A nanobody against a nucleoside 2-deoxyribosyltransferase

A tryptophan stands out in this site on the nucleoside 2-deoxyribosyltransferase of Candidatus Dojkabacteria. It occupies a loop, near strands rich in leucine, isoleucine and valine. The structures and binding effects described here may be plausible, but all are computed and none is measured.

Target sequence: MKIYFAHSTAFDYQEEYYNPIHSASWSKDFELVFPHEHNAGLYDSQGEMRSFDLVVAEVSYPSTGLGIELGWANSIGIPILCIYKKRH

Starting nanobody: EVQLVESGGGLVQPGGSLRLSCTASGMIFGIALMGWYRQAPGNQRELAATIFINGSIKYADSVKGRFTISRDKNTVYLQMNSLKPEDTAVYYCHLLDTDEDGLLGDYWGQGTQVTVSS

Co-folded model of the target and the binder:
């Protein structure tokens, strides 16, 4: 069971996104895919998109790359759960 | 906020069956997964079964072939067959959704006791 964590690079995603998820008690029961945690260059999310059971997307900071990934997920029917910061 | 209401626990003899249900209510945005965890006395809470919104299912090895998870909208069910004394635990409903602040929310029920004893 794989969950992909989509996001732009326009924020401190390690502190604000990755770290809280790693600390959650439910997260240890699934295979979590964080595109920038392994520093191996660009993650091939297009080639791997069919393998995911869920995409969680942090959409507060839009980018072309994020939009493309969400387009791929939507086109093949992978469910997307959006999270965001409320703006004032 | 999201509220989870569990039911269906009880006392049953070994080899018996129980069906748990859990209904989510409140401010629901799009439940990505629902599932059941269990905790026996003196043990850590462990995953028993989970179902994703796309229908993908994961079972713990200890319950595979005996338990069946299913989902109907905001309600998740756990059919527990061929129950063993080792299945005795408090069973907790769990779900993942976006919370009312826009963050990733994980929600837990209060638990329902399942006791398998002769």
């Amino acid at each position: 069971m794989k969950i992909y964590f989509a996001h732009s690079t326009a924020f401190d995603y390690q502190e604000e996104y990755y770290n809280p998820i790693h600390s959650a008690s439910w997260s240890k029961d699934f295979e979590l895919v964080f595109p920038h945690e392994h520093n191996a260059g660009l993650y091939d999310s297009q080639g791997e998109m069919r393998s995911f059971d869920l995409v969680v997307a942090e959409v507060s900071y839009p980018s072309t790359g994020l939009g493309i990934e969400l387009g791929w997920a939507n086109s093949i029917g992978i469910p997307i759960l959006c999270i965001y910061k409320k703006r004032h | 906020e999201v509220q989870l209401v569990e039911s269906g626990g009880g006392l049953v003899q070994p080899g018996g069956s129980l069906r748990l249900s859990c209904t989510a209510s409140g401010m629901i945005f799009g439940i990505a997964l629902m599932g059941w965890y269990r905790q026996a006395p003196g043990n850590q809470r462990e995953l028993a079964a989970t179902i994703f919104i796309n229908g993908s299912i994961k079972y713990a090895d200890s319950v595979k072939g005996r338990f069946t998870i299913s989902r109907d909208k905001n309600t998740v069910y756990l059919q527990m067959n061929s129950l063993k004394p080792e299945d005795t635990a408090v069973y907790y409903c769990h779900l993942l959704d976006t919370d009312e602040d826009g963050l990733l929310g994980d929600y837990w029920g209060q638990g329902t006791q399942v006791t398998v004893s002769s």

Numbering is sequential along each chain and follows no antibody scheme. All mutations are in the nanobody, and each mutant is compared with the incumbent, the best design so far. At the outset, CDR1 rests on target L54 and L81, CDR2 covers target M1, D53 and P79, and CDR3 reaches from the target's tryptophan, W26, to its K86.

1. G30I+G102D is predicted to strengthen binding and becomes the incumbent. In CDR1, I30 only grazes target L81, as the glycine did. In CDR3, D102 keeps a hydrogen bond to the backbone of target Y84 and adds packing against target I83. The pose also shifts: binder N54 gains a hydrogen bond to the backbone of target G77, while binder Y37 loses one to target D29. Replacing glycines may steady the loops, but neither mutation can be credited separately.

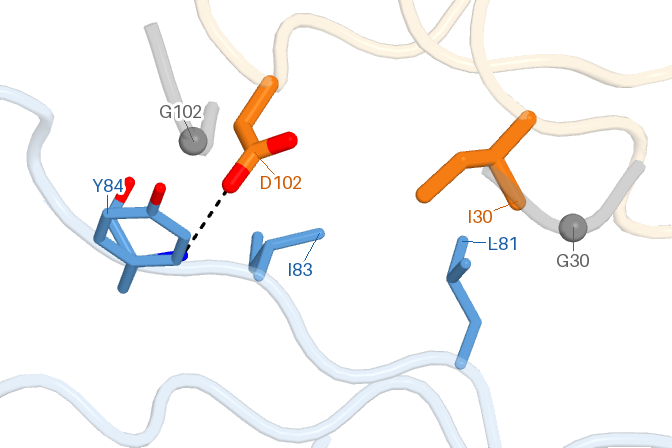
G30I+G102D near target L81, I83 and Y84, with old side chains gray, new ones orange and target residues blue. Dashes in these pictures mark polar contacts in a single prediction; only those that persist from model to model count as bonds in the text.

2. With N54G+D101K, computed binding stays about level, and the incumbent remains. Glycine at 54 in CDR2 gives up the hydrogen bond to target G77 and the packing on target P79. In CDR3, D101 only brushed target K86, and the lysine finds no lasting partner. Binder L103 newly packs on target Y17, so shifts along CDR3 may offset the losses.

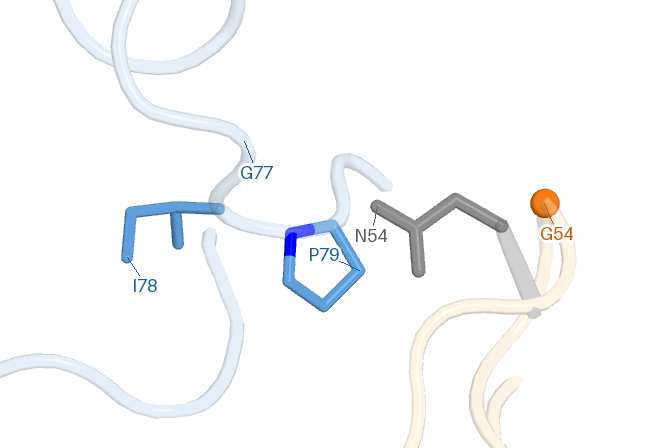
N54G beside target G77, I78 and P79.

3. T98S+L104R is strongly disfavored by the calculation, which finds no reliable pose. In the incumbent's CDR3, T98 lies on target L81, while L104 packs against target W26 and V56 and hydrogen bonds to W26 through its backbone. Serine removes a methyl group, and arginine brings a charge to a nonpolar surface. The charge seems the greater disturbance, although the pair leaves this unresolved.

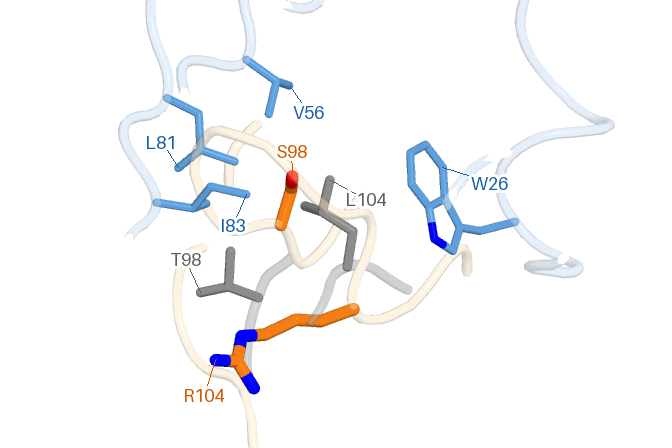
T98S+L104R laid onto the incumbent's pose, with target W26, V56, L81 and I83.

4. L104F is predicted to weaken binding greatly. The phenylalanine still packs on target W26 and V56, but the backbone hydrogen bond to W26 is gone, as is the bond from binder N54 to target G77. Nonpolar character alone is evidently insufficient. The larger, flat ring probably cannot sit where leucine does without displacing the loop.

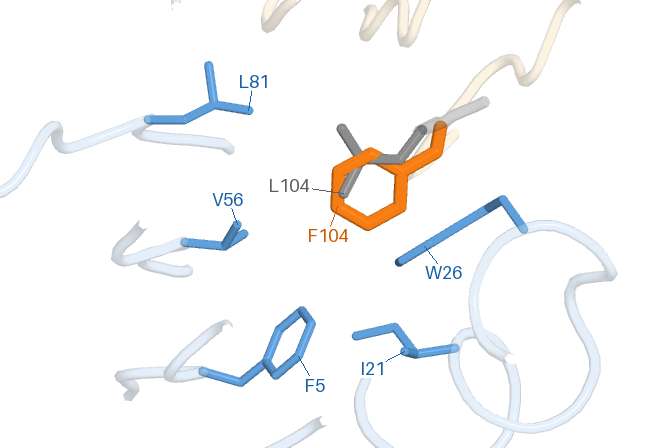
L104F among target F5, I21, W26, V56 and L81.

5. Computed binding goes down sharply with I53N. This CDR2 isoleucine makes only glancing contact with target P79, I80 and L81. The asparagine just brushes L81, and the nanobody takes a different pose. Such light contacts do little to explain so large an effect.

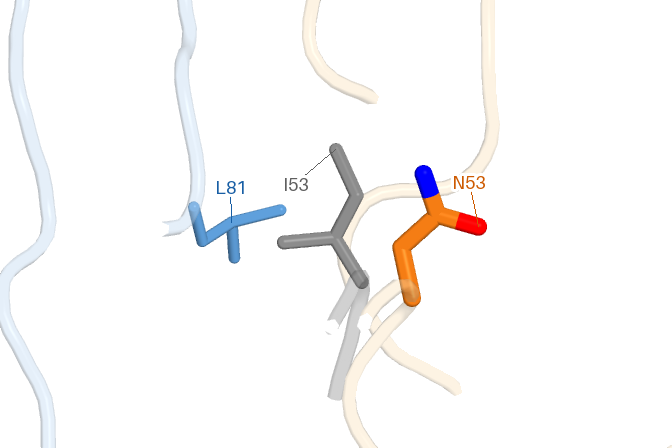
I53N near target L81, with the old binder laid onto the new pose.

6. D106Y is favored by the calculation and is carried forward. The CDR3 aspartate packed on target W26 but held its negative charge close to that of target D29. Tyrosine removes this pairing and spreads across target W26, D29 and F30. Binder A32 also returns to target L54 and L81, although binder L96 loses its packing on W26 and F30. Relief of repulsion and broader aromatic contact probably both contribute.

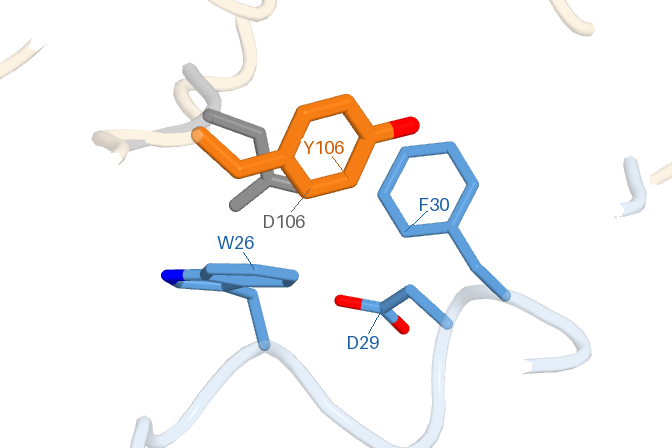
D106Y against target W26, D29 and F30.

7. For F52D, computed binding goes down steeply, and no dependable pose emerges. The incumbent's CDR2 phenylalanine packs on target M1, D53 and P79. Aspartate offers little nonpolar surface and would bring a negative charge near target D53, so it probably suffers on both counts.

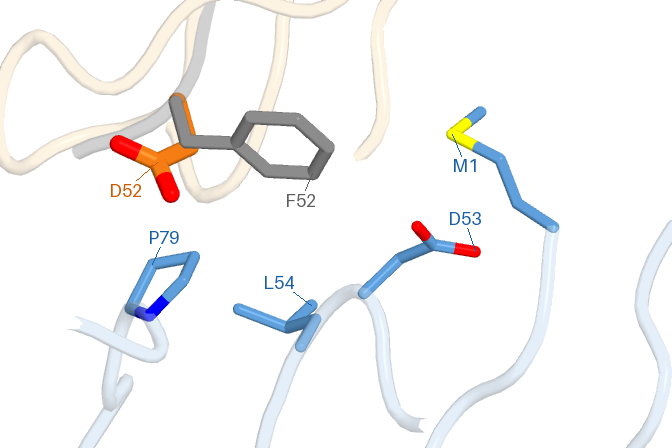
F52D laid onto the incumbent's pose, with target M1, D53, L54 and P79.

8. The calculation heavily disfavors A32P+L33Y and cannot place the nanobody with confidence. In the incumbent, these CDR1 neighbors both meet nonpolar groups: A32 packs on target L54 and L81, and L33 on target M1. Proline restricts the backbone and removes its amide hydrogen, while tyrosine adds bulk and a hydroxyl. Either could upset the fit.

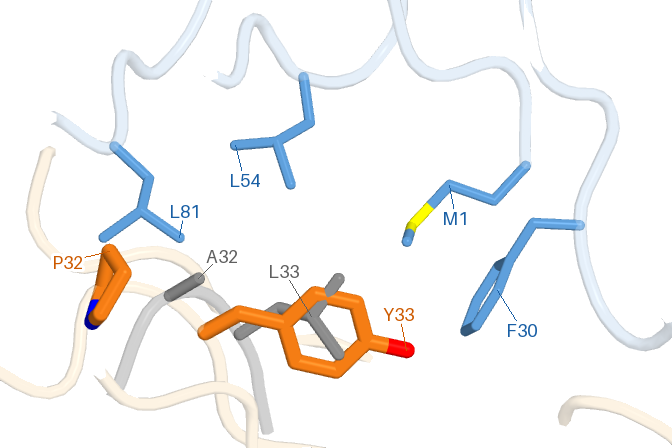
A32P+L33Y with target M1, F30, L54 and L81.

9. I30R+S56R leaves computed binding essentially unchanged and is set aside. R30 preserves the isoleucine's packing on target L81 and adds a hydrogen bond to the backbone of target C82. In CDR2, S56 only skimmed target P79, whereas R56 packs on it and bonds to the backbone of target G77. The new bonds may simply repay the cost of immobilizing and desolvating long, charged side chains.

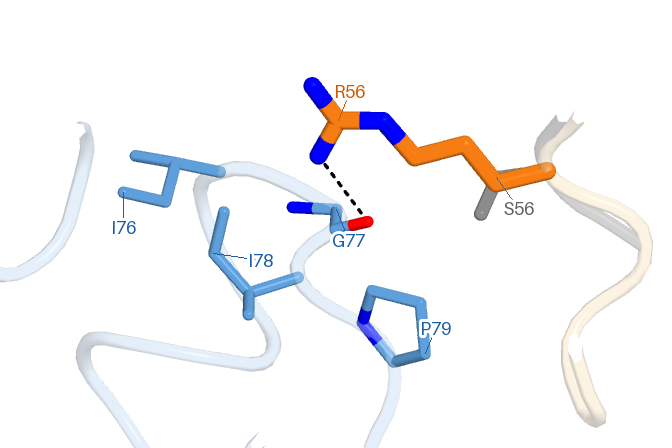
S56R beside target I76, G77, I78 and P79.

10. F52L+E100Y is predicted to weaken binding substantially. Leucine at 52 keeps the contact with target P79 but no longer packs on target M1 or D53. In CDR3, Y100 lies against target K86 as the glutamate did, though without a complementary charge. Together with F52D, this suggests a need for the broad ring at 52, but E100Y may share the responsibility.

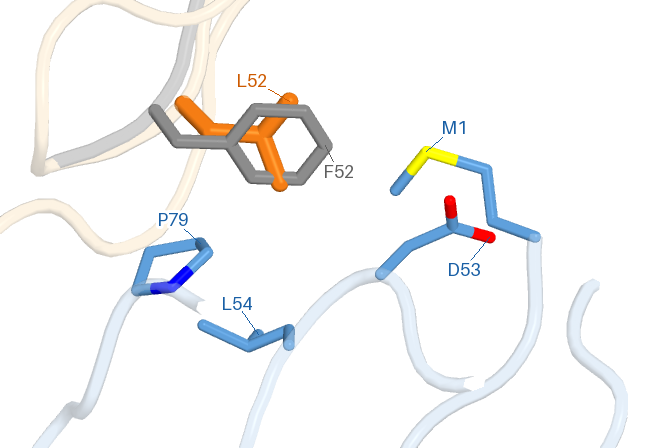
F52L with target M1, D53, L54 and P79.

11. The calculation is indifferent to A32G, so alanine stays. Removing the methyl group reduces the packing on target L54 and L81 to a light touch. Meanwhile binder F52 gains contact with target L54, and binder T98 with target I83. These neighbors may make up for the small loss.

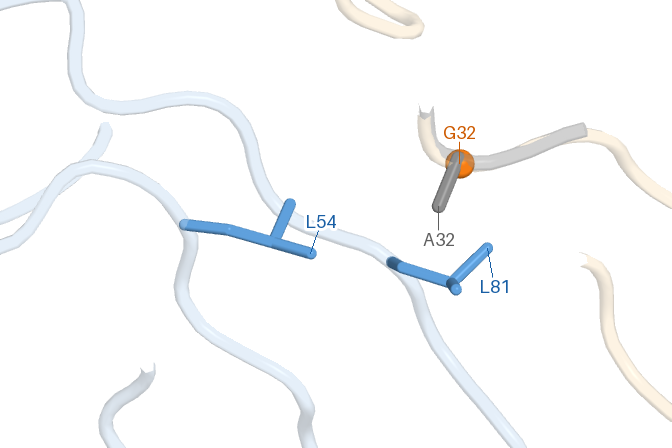
A32G facing target L54 and L81.

12. Computed binding goes down markedly for S56R+Y106L. R56 packs on target P79, which the serine only brushed, and L106 touches the same target residues as the tyrosine: W26, D29 and F30. Elsewhere, binder A32 loses its packing on target L54, and binder E100 on target K86. Since S56R was tolerated alongside I30R, suspicion falls on Y106L. Leucine can reach the same partners without offering a flat aromatic face.

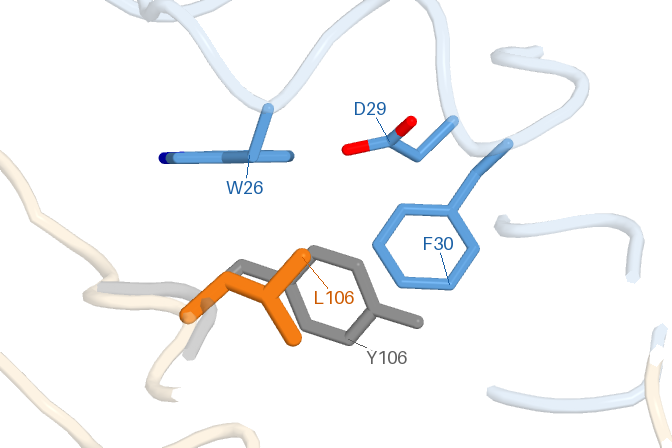
Y106L against target W26, D29 and F30.

13. L96F+D102S is predicted to strengthen binding, and this mutant takes over as incumbent. L96, in CDR3, only grazed target I3, F30 and L54, whereas phenylalanine packs on all of them and on target W26. D102 had by now lost steady contact, and serine restores the packing on target I83 and the hydrogen bond to the backbone of target Y84. The ring appears to fill an underused hydrophobic space, but the gain belongs to the pair.

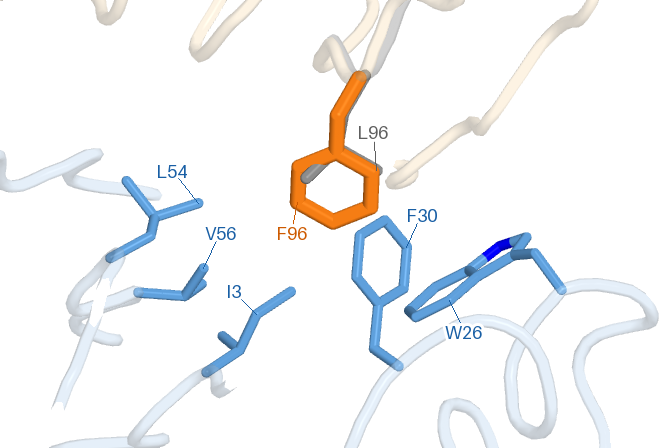
L96F among target I3, W26, F30, L54 and V56.

14. T98I is disfavored by the calculation. Isoleucine packs on target L81 and I83 just as threonine does, but binder S102 loses its contact with I83. The extra bulk may nudge the loop aside, or the hydroxyl may help to shape it. A nonpolar target surface does not always reward a more nonpolar partner.

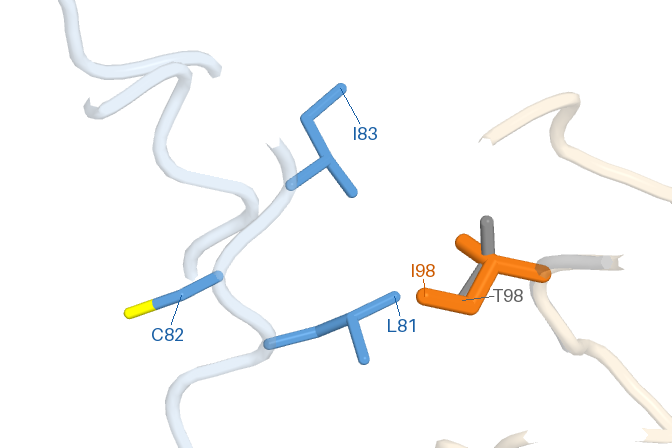
T98I beside target L81, C82 and I83.

15. With I53N+E100R, computed binding goes down by a wide margin. N53 trades the isoleucine's light contacts for a hydrogen bond to the backbone of target I80. R100 loses the backbone hydrogen bond that E100 made to target K86 and hardly touches that lysine. Repulsion between the positive charges is plausible, but I53N was also disfavored on its own.

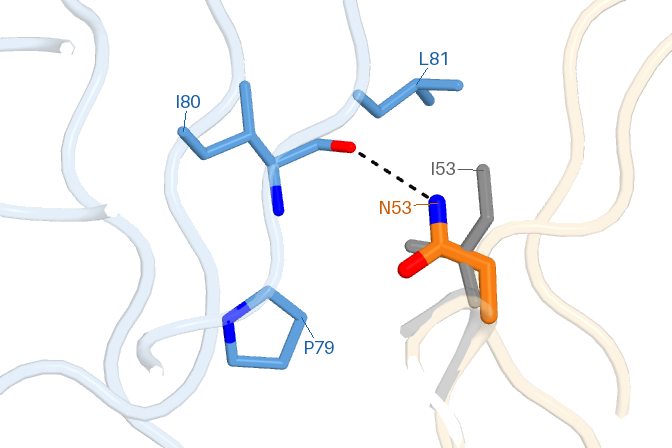
I53N beside target P79, I80 and L81.

16. L33F+I53N is predicted to neither strengthen nor weaken binding appreciably, and the incumbent holds. F33 keeps the leucine's contact with target M1 and extends to target F30 and L54. N53 again bonds to the backbone of target I80. The added packing may compensate for the asparagine, or I53N may cost little in this background, with E100R explaining much of the previous loss.

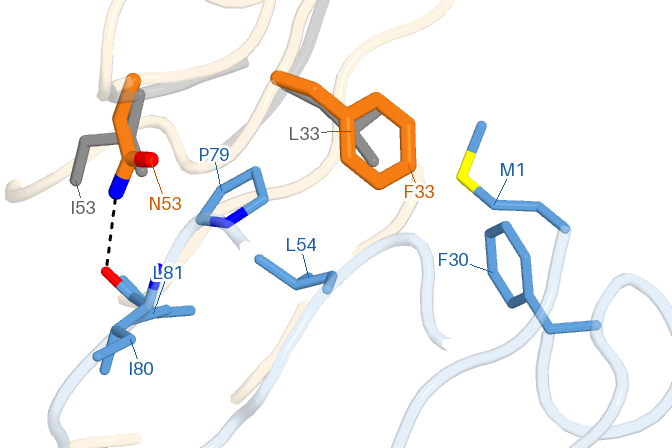
L33F+I53N with target M1, F30, L54, P79, I80 and L81.

17. L33F+S56R barely moves computed binding and is not kept. F33 again spans target M1, F30 and L54, and R56 packs on target P79. However, binder F96 loses its contact with target I3. Because the binder's rings at 33 and 96 share F30 and L54 as partners, they may compete for the same space.

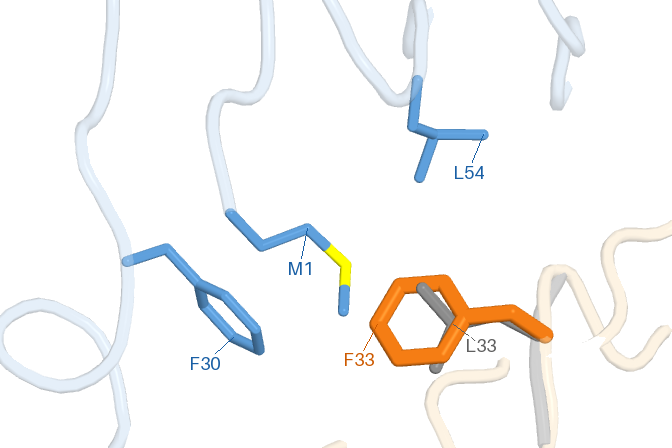
L33F against target M1, F30 and L54.

18. G105L+Y106L is predicted to weaken binding. L105 only skims target W26, like the glycine before it, and L106 retains the tyrosine's partners, target W26, D29 and F30. Binder A32 slips off target L54 and L81, and binder L104 off target I21. Both mutants containing Y106L are disfavored, which points toward a preference for the ring, though neither isolates it.

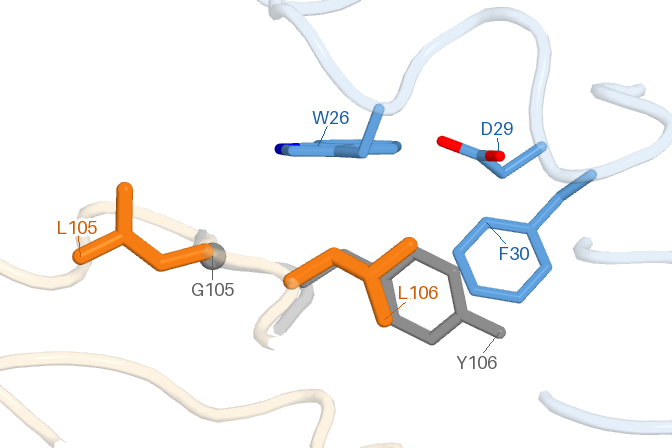
G105L+Y106L with target W26, D29 and F30.

19. S56R alone is neutral in the calculation, and serine remains. Where serine brushed target G77 and P79, arginine hydrogen bonds to the backbone of G77 and packs on P79. Binder I53 also gains packing on P79. These additions apparently bring no net benefit, which supports Y106L as the main liability in S56R+Y106L.

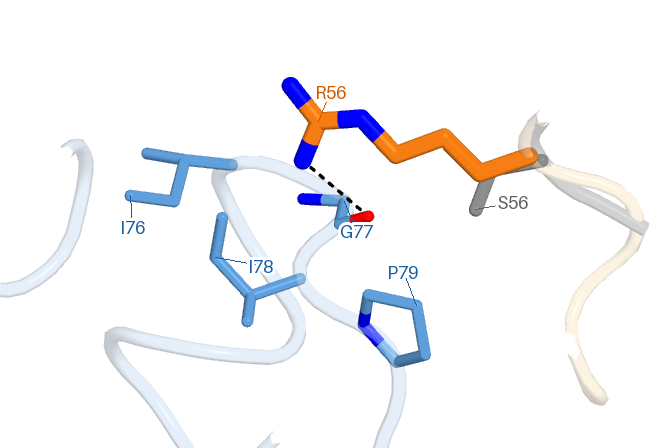
S56R near target I76, G77, I78 and P79.

The best design overall is mutant 13, which differs from the start by G30I+L96F+G102S+D106Y. It is predicted to bind far more strongly than the starting nanobody, with a confidently modelled interface.

Final nanobody: EVQLVESGGGLVQPGGSLRLSCTASGMIFIIALMGWYRQAPGNQRELAATIFINGSIKYADSVKGRFTISRDKNTVYLQMNSLKPEDTAVYYCHLFDTDEDSLLGYYWGQGTQVTVSS

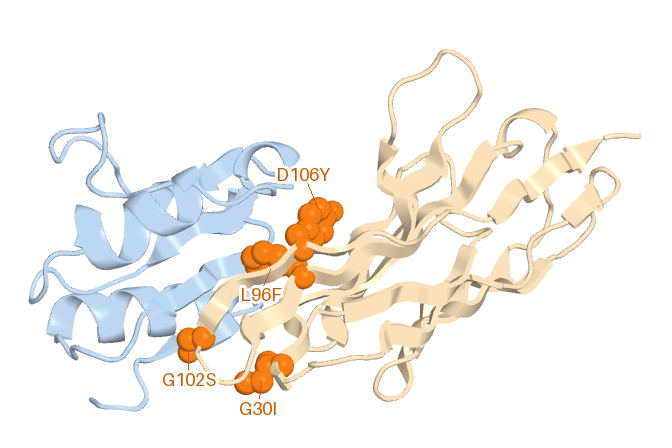
The final complex, with the target pale blue, the binder pale orange and side chains that differ from the start as orange spheres.

The predictions favor a binder that covers target W26 and F30 with well-fitted nonpolar side chains. Tyrosine at binder position 106 spans both and avoids an acid beside target D29. Phenylalanine at 96, introduced together with serine at 102, reaches on to target I3 and L54. Leucine suits 104, against target I21, W26 and V56, and phenylalanine suits 52, over target M1, D53 and P79.

Polar contacts complete the modelled interface. Binder N54 and S102 bond to the target backbone, while binder K58 and D101 form salt bridges with target D53 and K86 respectively, though their individual worth is untested. Binder positions 30 and 56 accept arginine, 32 accepts glycine and 33 accepts phenylalanine, all without predicted gain.

The calculation argues against aspartate at 52, phenylalanine at 104 and isoleucine at 98, and against asparagine at 53 except alongside F33. From paired mutations, it also cautions against leucine at 52 or 106, arginine at 100 or 104, and proline at 32 with tyrosine at 33. Added bulk is favored only where it appears to fill available space and leave its neighbors well seated.